# Interface edits in a minibinder against a Balneolaceae DUF1579 domain-containing protein

Target sequence: MRKIIVTLIILISTVYMNHDVTAQKNLSQHFIGSWQGTGNLMGSEATFDMRWEKELGGQFLKLTFQNSRTPENSSPVTFNAIAMYRPGEKGWTGTWFDVRGISFPLKGQVEGNTLSVDWGRSDTEQGRTVYALQNDGSMIVTDFIQQQGIYTQFAKATYNKK

Starting binder: MSKRLFKRFDKLMQKVLKDYKGKLTKKEMHEVVDQVNDELSDELTEKTEDKLYEMVDNEEYEVDPLSLMILIYSVLYQQEEEKAKKKKK

Backbone model:
């Protein structure tokens, strides 16, 4: 009886630890690749591209990001950024860099098939981006700006892997 | 419901992003808010126009034009949410 109980506790603990590591590894592996999306950016239709790839010997995940929209009677306008993430047991950390010459920290938390990233500092813009992997293999990415503790959605896109 | 407002906002945003570069002074932030309120006056409540000026007056750090336009968008979005809630009453 006591030997069975001890064995069961060890097995449960081992499965629990392996499940956590596997869940983090599974989500990052599912992100890897090139994705093309469409959606809304500040009330207008836009297209989106992101590429996730391992970097620096697999120690980091790099995101290469672009959005594009075409205002009425205008040429297309693009925005470009790079982010470098380090996935981890207690969440992802990273840094964002974009064409404005701005950088800010990223702090992500994984829950199931969703990565929620808080971005910015008290002296920069602040917000949240939610990367939600869907059962059909698509990804819904939603961007929020924060002002005085209130988060307002300003972009939402559905991506499919190329 | 707000397709007209946000299409006009997007066009105005492109003009602002073309006309302003780098971090904005308080004067420049007020100029942007003036343009938004003038160009969109028929779509904005007085409360929203006042909120935009308060936002700029209370901003303690320099923002770039894109950050400012995203912040302005959030105030316009709040207006449109409030309008939708009142219609459901």
């Amino acid at each position: 009886m006591r030997k069975i109980i001890v064995t069961l506790i060890i097995l449960i603990s081992t499965v629990y630890m392996n499940h956590d590591v596997t869940a983090q590894k599974n989500l990052s592996q599912h992100f890897i690749g090139s994705w093309q999306g469409t959606g809304n950016l500040m009330g207008s239709e836009a297209t989106f591209d992101m590429r996730w790839e391992k970097e620096l010997g697999g120690q980091f995940l790099k995101l290469t990001f672009q959005n594009s929209r075409t205002p009425e009677n205008s040429s297309p306008v693009t925005f470009n950024a790079i982010a470098m993430y380090r996935p981890g047991e207690k969440g992802w950390t990273g840094t964002w860099f974009d064409v404005r010459g701005i950088s800010f920290p990223l702090k992500g938390q994984v829950e199931g098939n969703t990565l929620s990233v808080d971005w910015g500092r008290s002296d920069t813009e602040q917000g949240r981006t939610v990367y939600a992997l869907q059962n059909d293999g698509s990804m819904i990415v939603t961007d929020f700006i924060q002002q005085q503790g209130i988060y307002t959605q300003f972009a939402k896109a559905t991506y499919n892997k190329k | 419901m707000s397709k007209r407002l946000f299409k006009r906002f997007d066009k105005l945003m492109q003009k602002v992003l073309k006309d302003y570069k780098g971090k904005l002074t308080k004067k420049e932030m007020h100029e942007v808010v003036d343009q938004v309120n003038d160009e969109l006056s028929d779509e904005l409540t007085e409360k929203t126009e006042d909120k935009l000026y308060e936002m700029v007056d209370n901003e303690e750090y320099e923002v770039d034009p894109l950050s400012l336009m995203i912040l302005i968008y959030s105030v316009l979005y709040q207006q449109e949410e409030e309008k939708a809630k009142k219609k459901k009453k």

All structures described here were computed, and the binding outcomes drawn from them are predictions, not measurements.

## D10N + M55N + L66A

Binder D10 formed a salt bridge with target R69, M55 lay against target Q147, and L66 against target F79 and R100. The mutant scored far below the starting design, the initial baseline. N10 hydrogen-bonded to the target's M42 backbone, N55 only grazed Q147, and A66 lost contact. Removing both a charge pair and hydrophobic packing probably contributed.

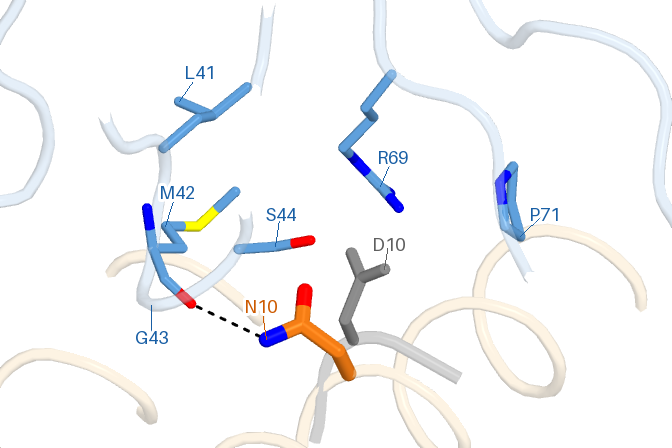
D10N near target M42, S44 and R69, with the old side chain gray, the new one orange and target residues blue. In every panel, a dashed line is a polar contact in that particular model; the text follows the consensus of the predictions, so the two can differ.

## L66W + Y73I + S74H

On binder helix 4, L66 met target F79 and R100, Y73 covered target M42 and F154, and S74 touched target T152. By the model, this mutant was much less likely to bind. It had no reliable pose, so crowding by tryptophan or histidine remained conjecture.

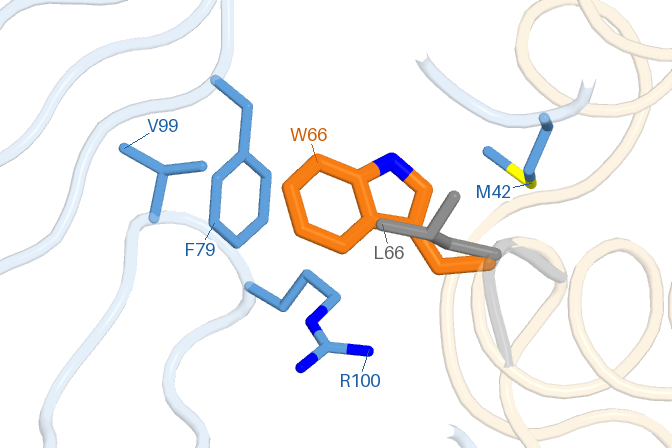
L66W overlaid on the baseline pose, near target F79 and R100.

## L71Y + Y73I + Y77D

Binder L71, Y73 and Y77 rested on target Q147, M42/F154 and T152, respectively. The edits were predicted to weaken binding greatly. The complex could not be modeled confidently, leaving the cause unresolved.

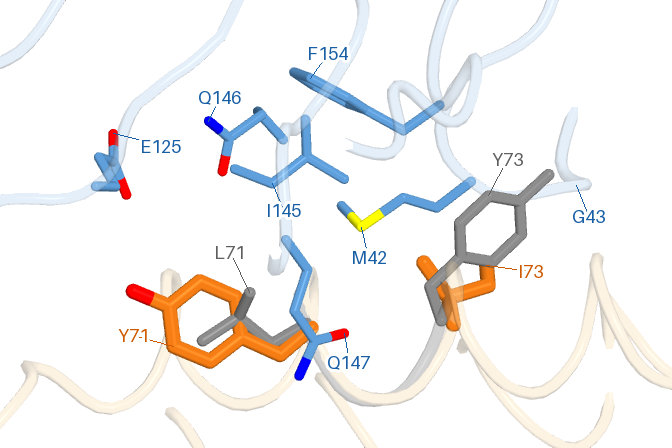
L71Y and Y73I overlaid on the baseline pose, near target M42, Q147 and F154.

## F6W + S74L + Q78Y

F6 on binder helix 1 lay over target G43, while S74 and, faintly, Q78 touched target T152. The mutant ranked far worse. No dependable pose emerged, although enlarging all these side chains may have hindered close approach.

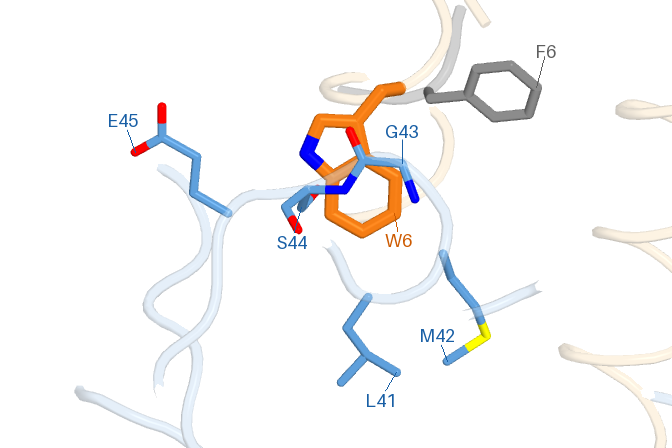
F6W overlaid on the baseline pose, near target M42, G43 and S44.

## F6E + K11R + M13L

Binder F6 contacted target G43, K11 brushed target E72 and N73, and M13 met target M42. The combination was computed to be unfavorable. E6 stayed on G43, R11 made no lasting contact, and L13 shifted to target R69. Losing nonpolar cover around M42 and G43 was one possible explanation.

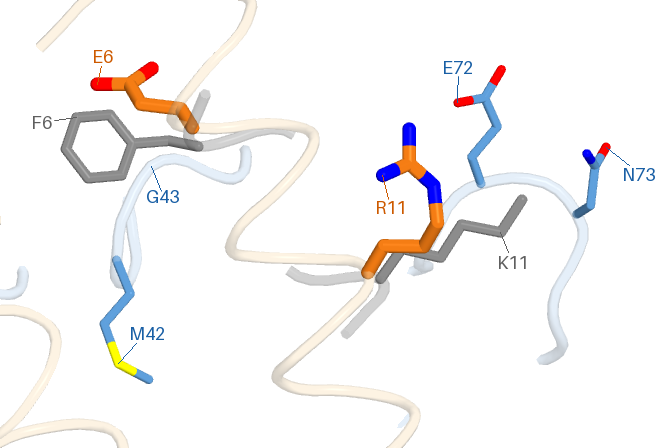
F6E and K11R near target G43, E72 and N73.

## D64P + L66E + L71F

Binder loop residue D64 paired with target R100, L66 packed against target F79 and R100, and L71 against target Q147. This mutant scored below the baseline. P64 lost contact, E66 kept only R100, and F71 moved onto target E125 and I145. The new aromatic packing apparently did not offset the lost salt bridge and F79 contact.

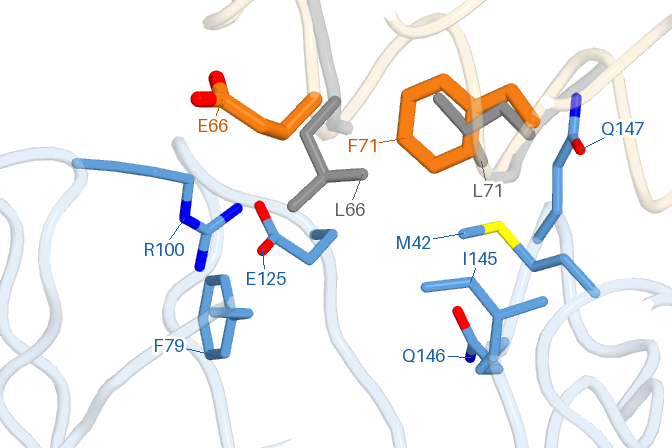
L71F and L66E near target F79, R100, E125 and I145.

## M69H

M69 on binder helix 4 had no persistent target contact. Histidine here was predicted to strengthen binding, and the mutant became the baseline. H69 settled against target M42, which binder M13 no longer touched, and binder D10 gained a hydrogen bond to target S44. The ring may have covered the methionine better, as sulfur packs well against aromatic faces.

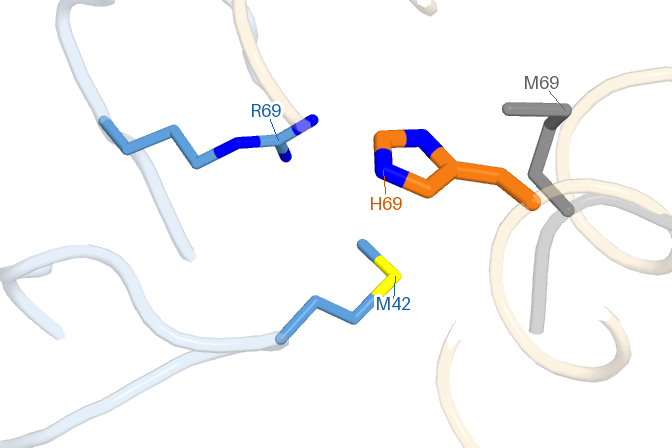
M69H near target M42 and R69.

## K11A + S74A + Y77K

Binder K11 made no stable contact, S74 hydrogen-bonded to target Q147, and both S74 and Y77 touched target T152. The mutant ranked better and was carried forward. A11 grazed target P71 and E72. A74 and K77 kept T152, and K77 added a hydrogen bond to the target's Q153 backbone. That bond and alanine's helix preference may have helped, though no edit was tested alone.

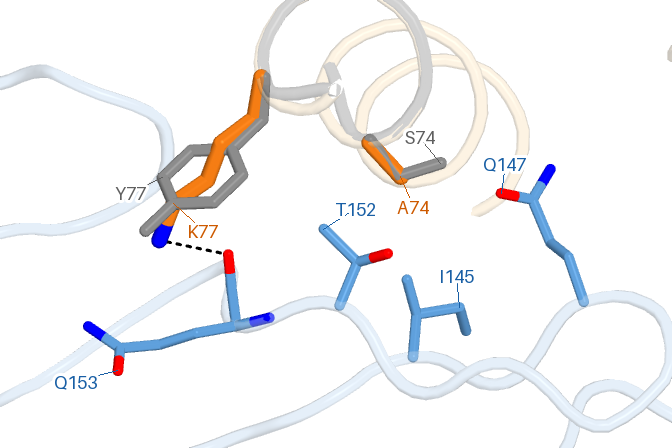
S74A and Y77K near target Q147, T152 and Q153.

## H69Y + I70Y + Y73Q

Binder H69, I70 and Y73 surrounded target M42, with I70 also reaching target I145 and F154, and Y73 reaching F154. Together the edits were computed to be strongly unfavorable. Without a credible pose, disruption of this hydrophobic cluster could only be suspected.

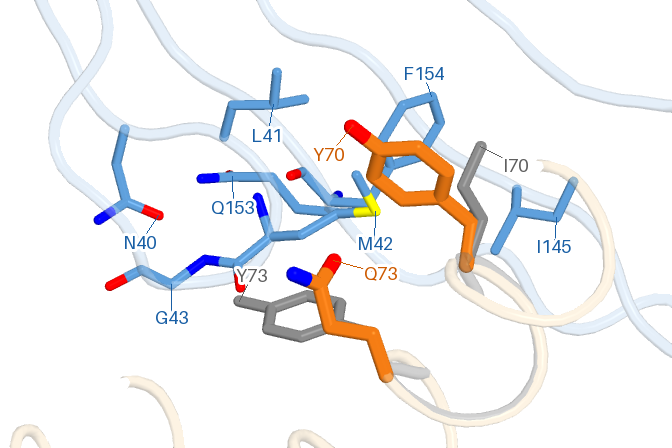
I70Y and Y73Q overlaid on the baseline pose, near target M42, I145 and F154.

## K7Q + D10V + D64R

Binder K7 skimmed target E72, D10 bonded to target S44 and R69, and D64 paired with target R100. The model rated this mutant less likely to bind. Q7 lost contact, V10 lay on target S44 and P71, and R64 on target R100 and I102. Both arginine salt bridges were gone and R64 brought like charges together, probably explaining the decline.

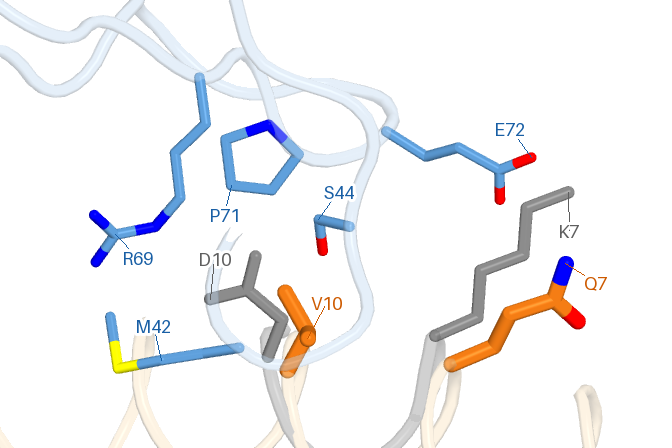
D10V and K7Q near target S44, R69, P71 and E72.

## I70F + Y73M + V75Y

Binder I70 and Y73 shared target M42 and F154, I70 also met target I145, and V75 lightly touched target Q147. The mutant scored below the baseline. F70 added target E125, M73 kept the tyrosine's partners, and Y75 hydrogen-bonded to Q147. However, binder F6 left target G43 and binder Y61 left target D123 and T124, suggesting that added bulk had shifted the binder.

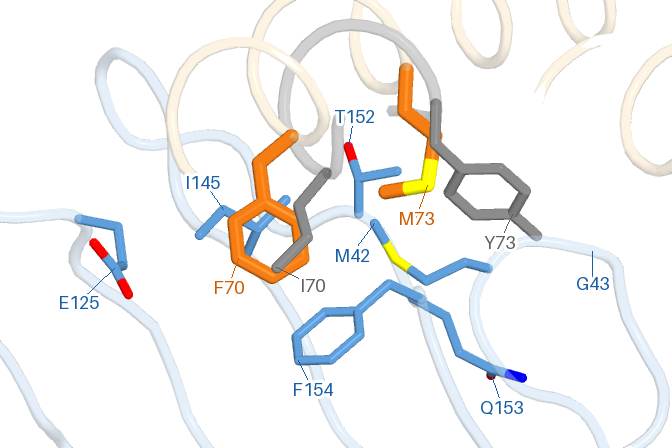
I70F and Y73M near target M42, E125, I145 and F154.

## F6Y + E60K + S67A

Binder F6 lay on target G43, E60 had no regular partner, and S67 hydrogen-bonded to target R100 and E125. Binding was predicted to strengthen, making this the new baseline. Y6 retained G43, K60 remained unengaged, and A67 packed against E125 without the hydrogen bonds. These contacts did not explain the gain; helix stabilization or better charge balance near the target's acidic D123 and E125 were possibilities.

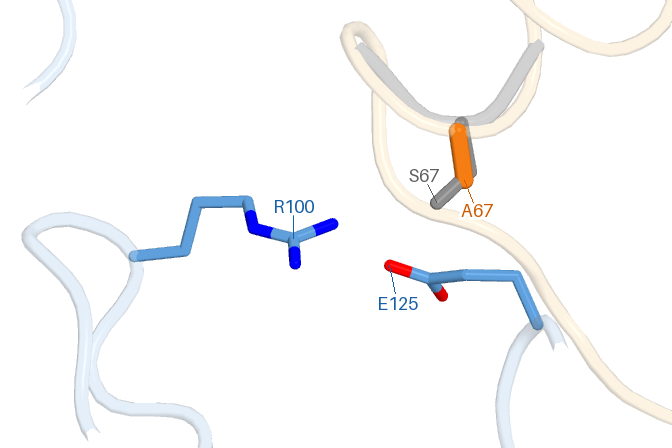
S67A near target R100 and E125.

## Q14M + M55F + D64P

Binder Q14 rested on target P71, M55 grazed target Q147, and D64 paired with target R100. The mutant ranked worse. M14 additionally reached target V77, F55 stayed peripheral, and P64 moved to target I102. Binder Y61 traded target T124 and E125 for S122. Proline removed the salt bridge and may have reshaped the loop.

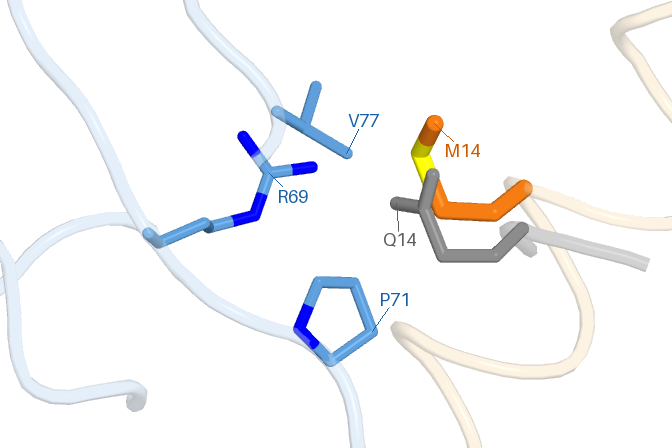
Q14M near target P71 and V77.

## L66N + Y73I + V75I

Binder L66 contacted target F79 and R100, Y73 spanned target M42, G43 and F154, and V75 brushed target Q147. This mutant fell far below the baseline in score. N66 only skimmed the target, I73 kept just M42, and I75 remained marginal. Reduced cover of both target phenylalanines was the likely cause.

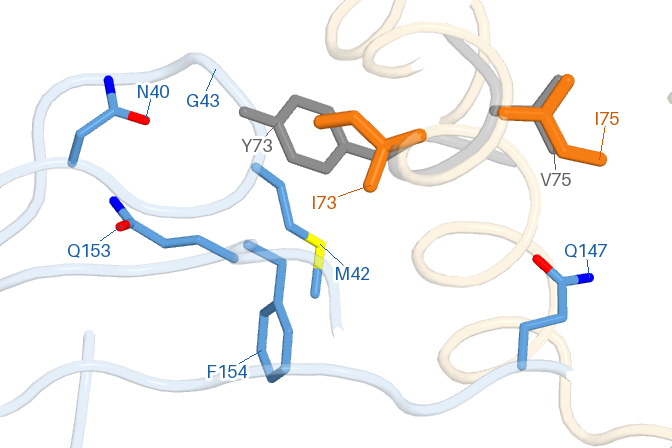
Y73I and V75I near target M42, Q147 and F154.

## Q14V + I70F + A74I

Binder Q14 touched target P71, I70 sat among target M42, I145 and F154, and A74 faced target T152. These edits were computed to be unfavorable. V14 added target V77, F70 kept the same partners, and I74 added I145. Binder Y61 lost target E125 and Y73 lost target G43, hinting again that larger helix 4 side chains fitted poorly.

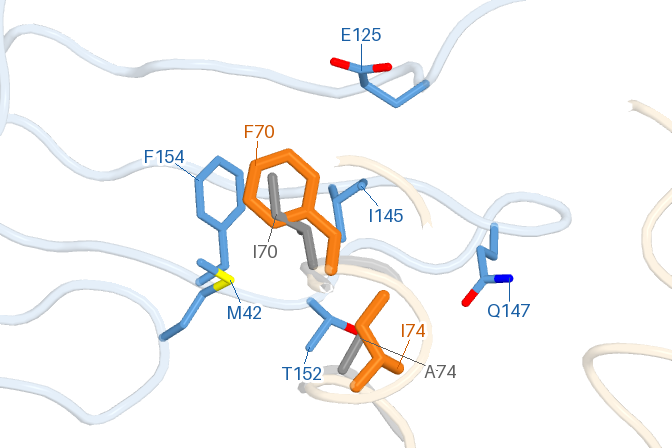
I70F and A74I near target M42, I145, T152 and F154.

## L66E + Y73Q + K77L

Binder L66 met target F79 and R100, Y73 covered target M42, G43 and F154, and K77 bonded to the target's Q153 backbone. The model judged the mutant far less likely to bind. E66 retained only F79, Q73 only M42, and L77 touched target T152 without the hydrogen bond. Polar side chains probably suited these hydrophobic surfaces poorly.

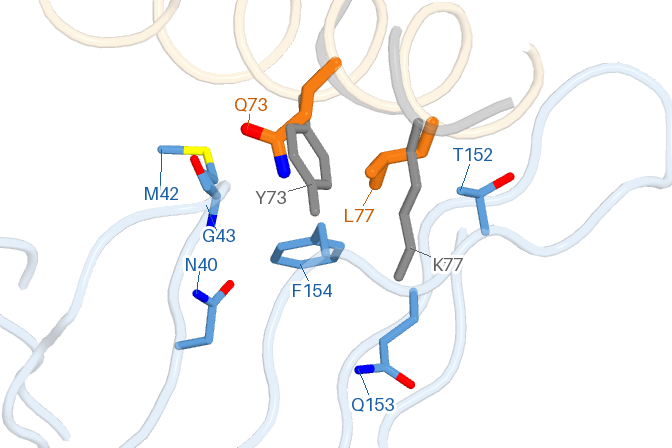
Y73Q and K77L near target M42, T152, Q153 and F154.

## L66I

Binder L66 packed against target F79 and R100. The mutant ranked about level with the baseline, which was retained. I66 preserved both contacts, although binder Y73 lost target G43. The site appeared to accept either branched hydrocarbon.

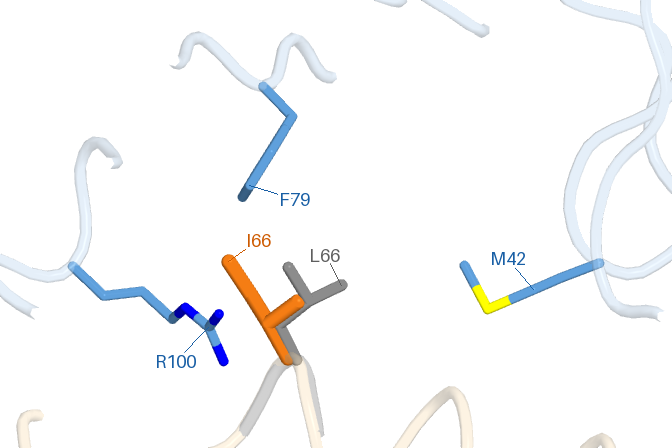
L66I near target M42, F79 and R100.

## Final design and target preferences

The best design carried F6Y + K11A + E60K + S67A + M69H + S74A + Y77K. It ranked far better than the start and had a confidently predicted interface.

Final binder: MSKRLYKRFDALMQKVLKDYKGKLTKKEMHEVVDQVNDELSDELTEKTEDKLYEMVDNEKYEVDPLALHILIYAVLKQQEEEKAKKKKK

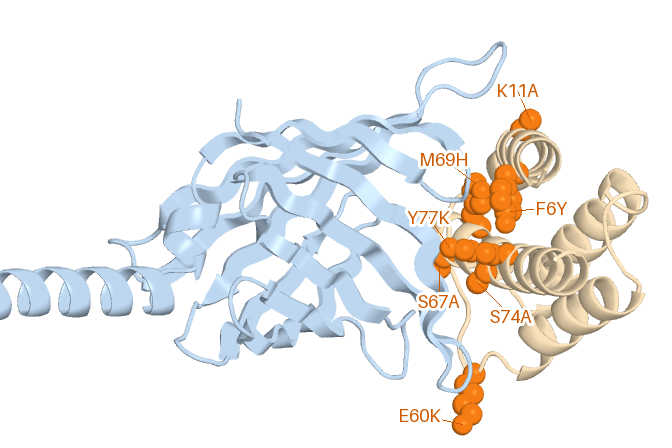
The final complex, with the target pale blue, the binder pale orange and the edited side chains as orange spheres.

The predictions favored a hydrophobic center on binder helix 4: leucine or isoleucine at 66 against target F79 and R100, and I70 and Y73 against target M42 and F154. Histidine at 69, also on M42, was the only gain traced to a single edit. Small alanines at binder 67 and 74 were accommodated, with L71 on target I145 and Q147, and K77 reaching the target's Q153 backbone.

Around this center, the preferred designs kept binder D10 and D64 paired with target R69 and R100, an aromatic residue at binder 6 over target G43, and binder Y61 along target D123–E125.

Combinations that removed those aspartates, made binder 66 small or polar, replaced Y73, or enlarged 70, 71 or 74 were predicted to weaken binding. These are changes to avoid, although their individual costs were not separated.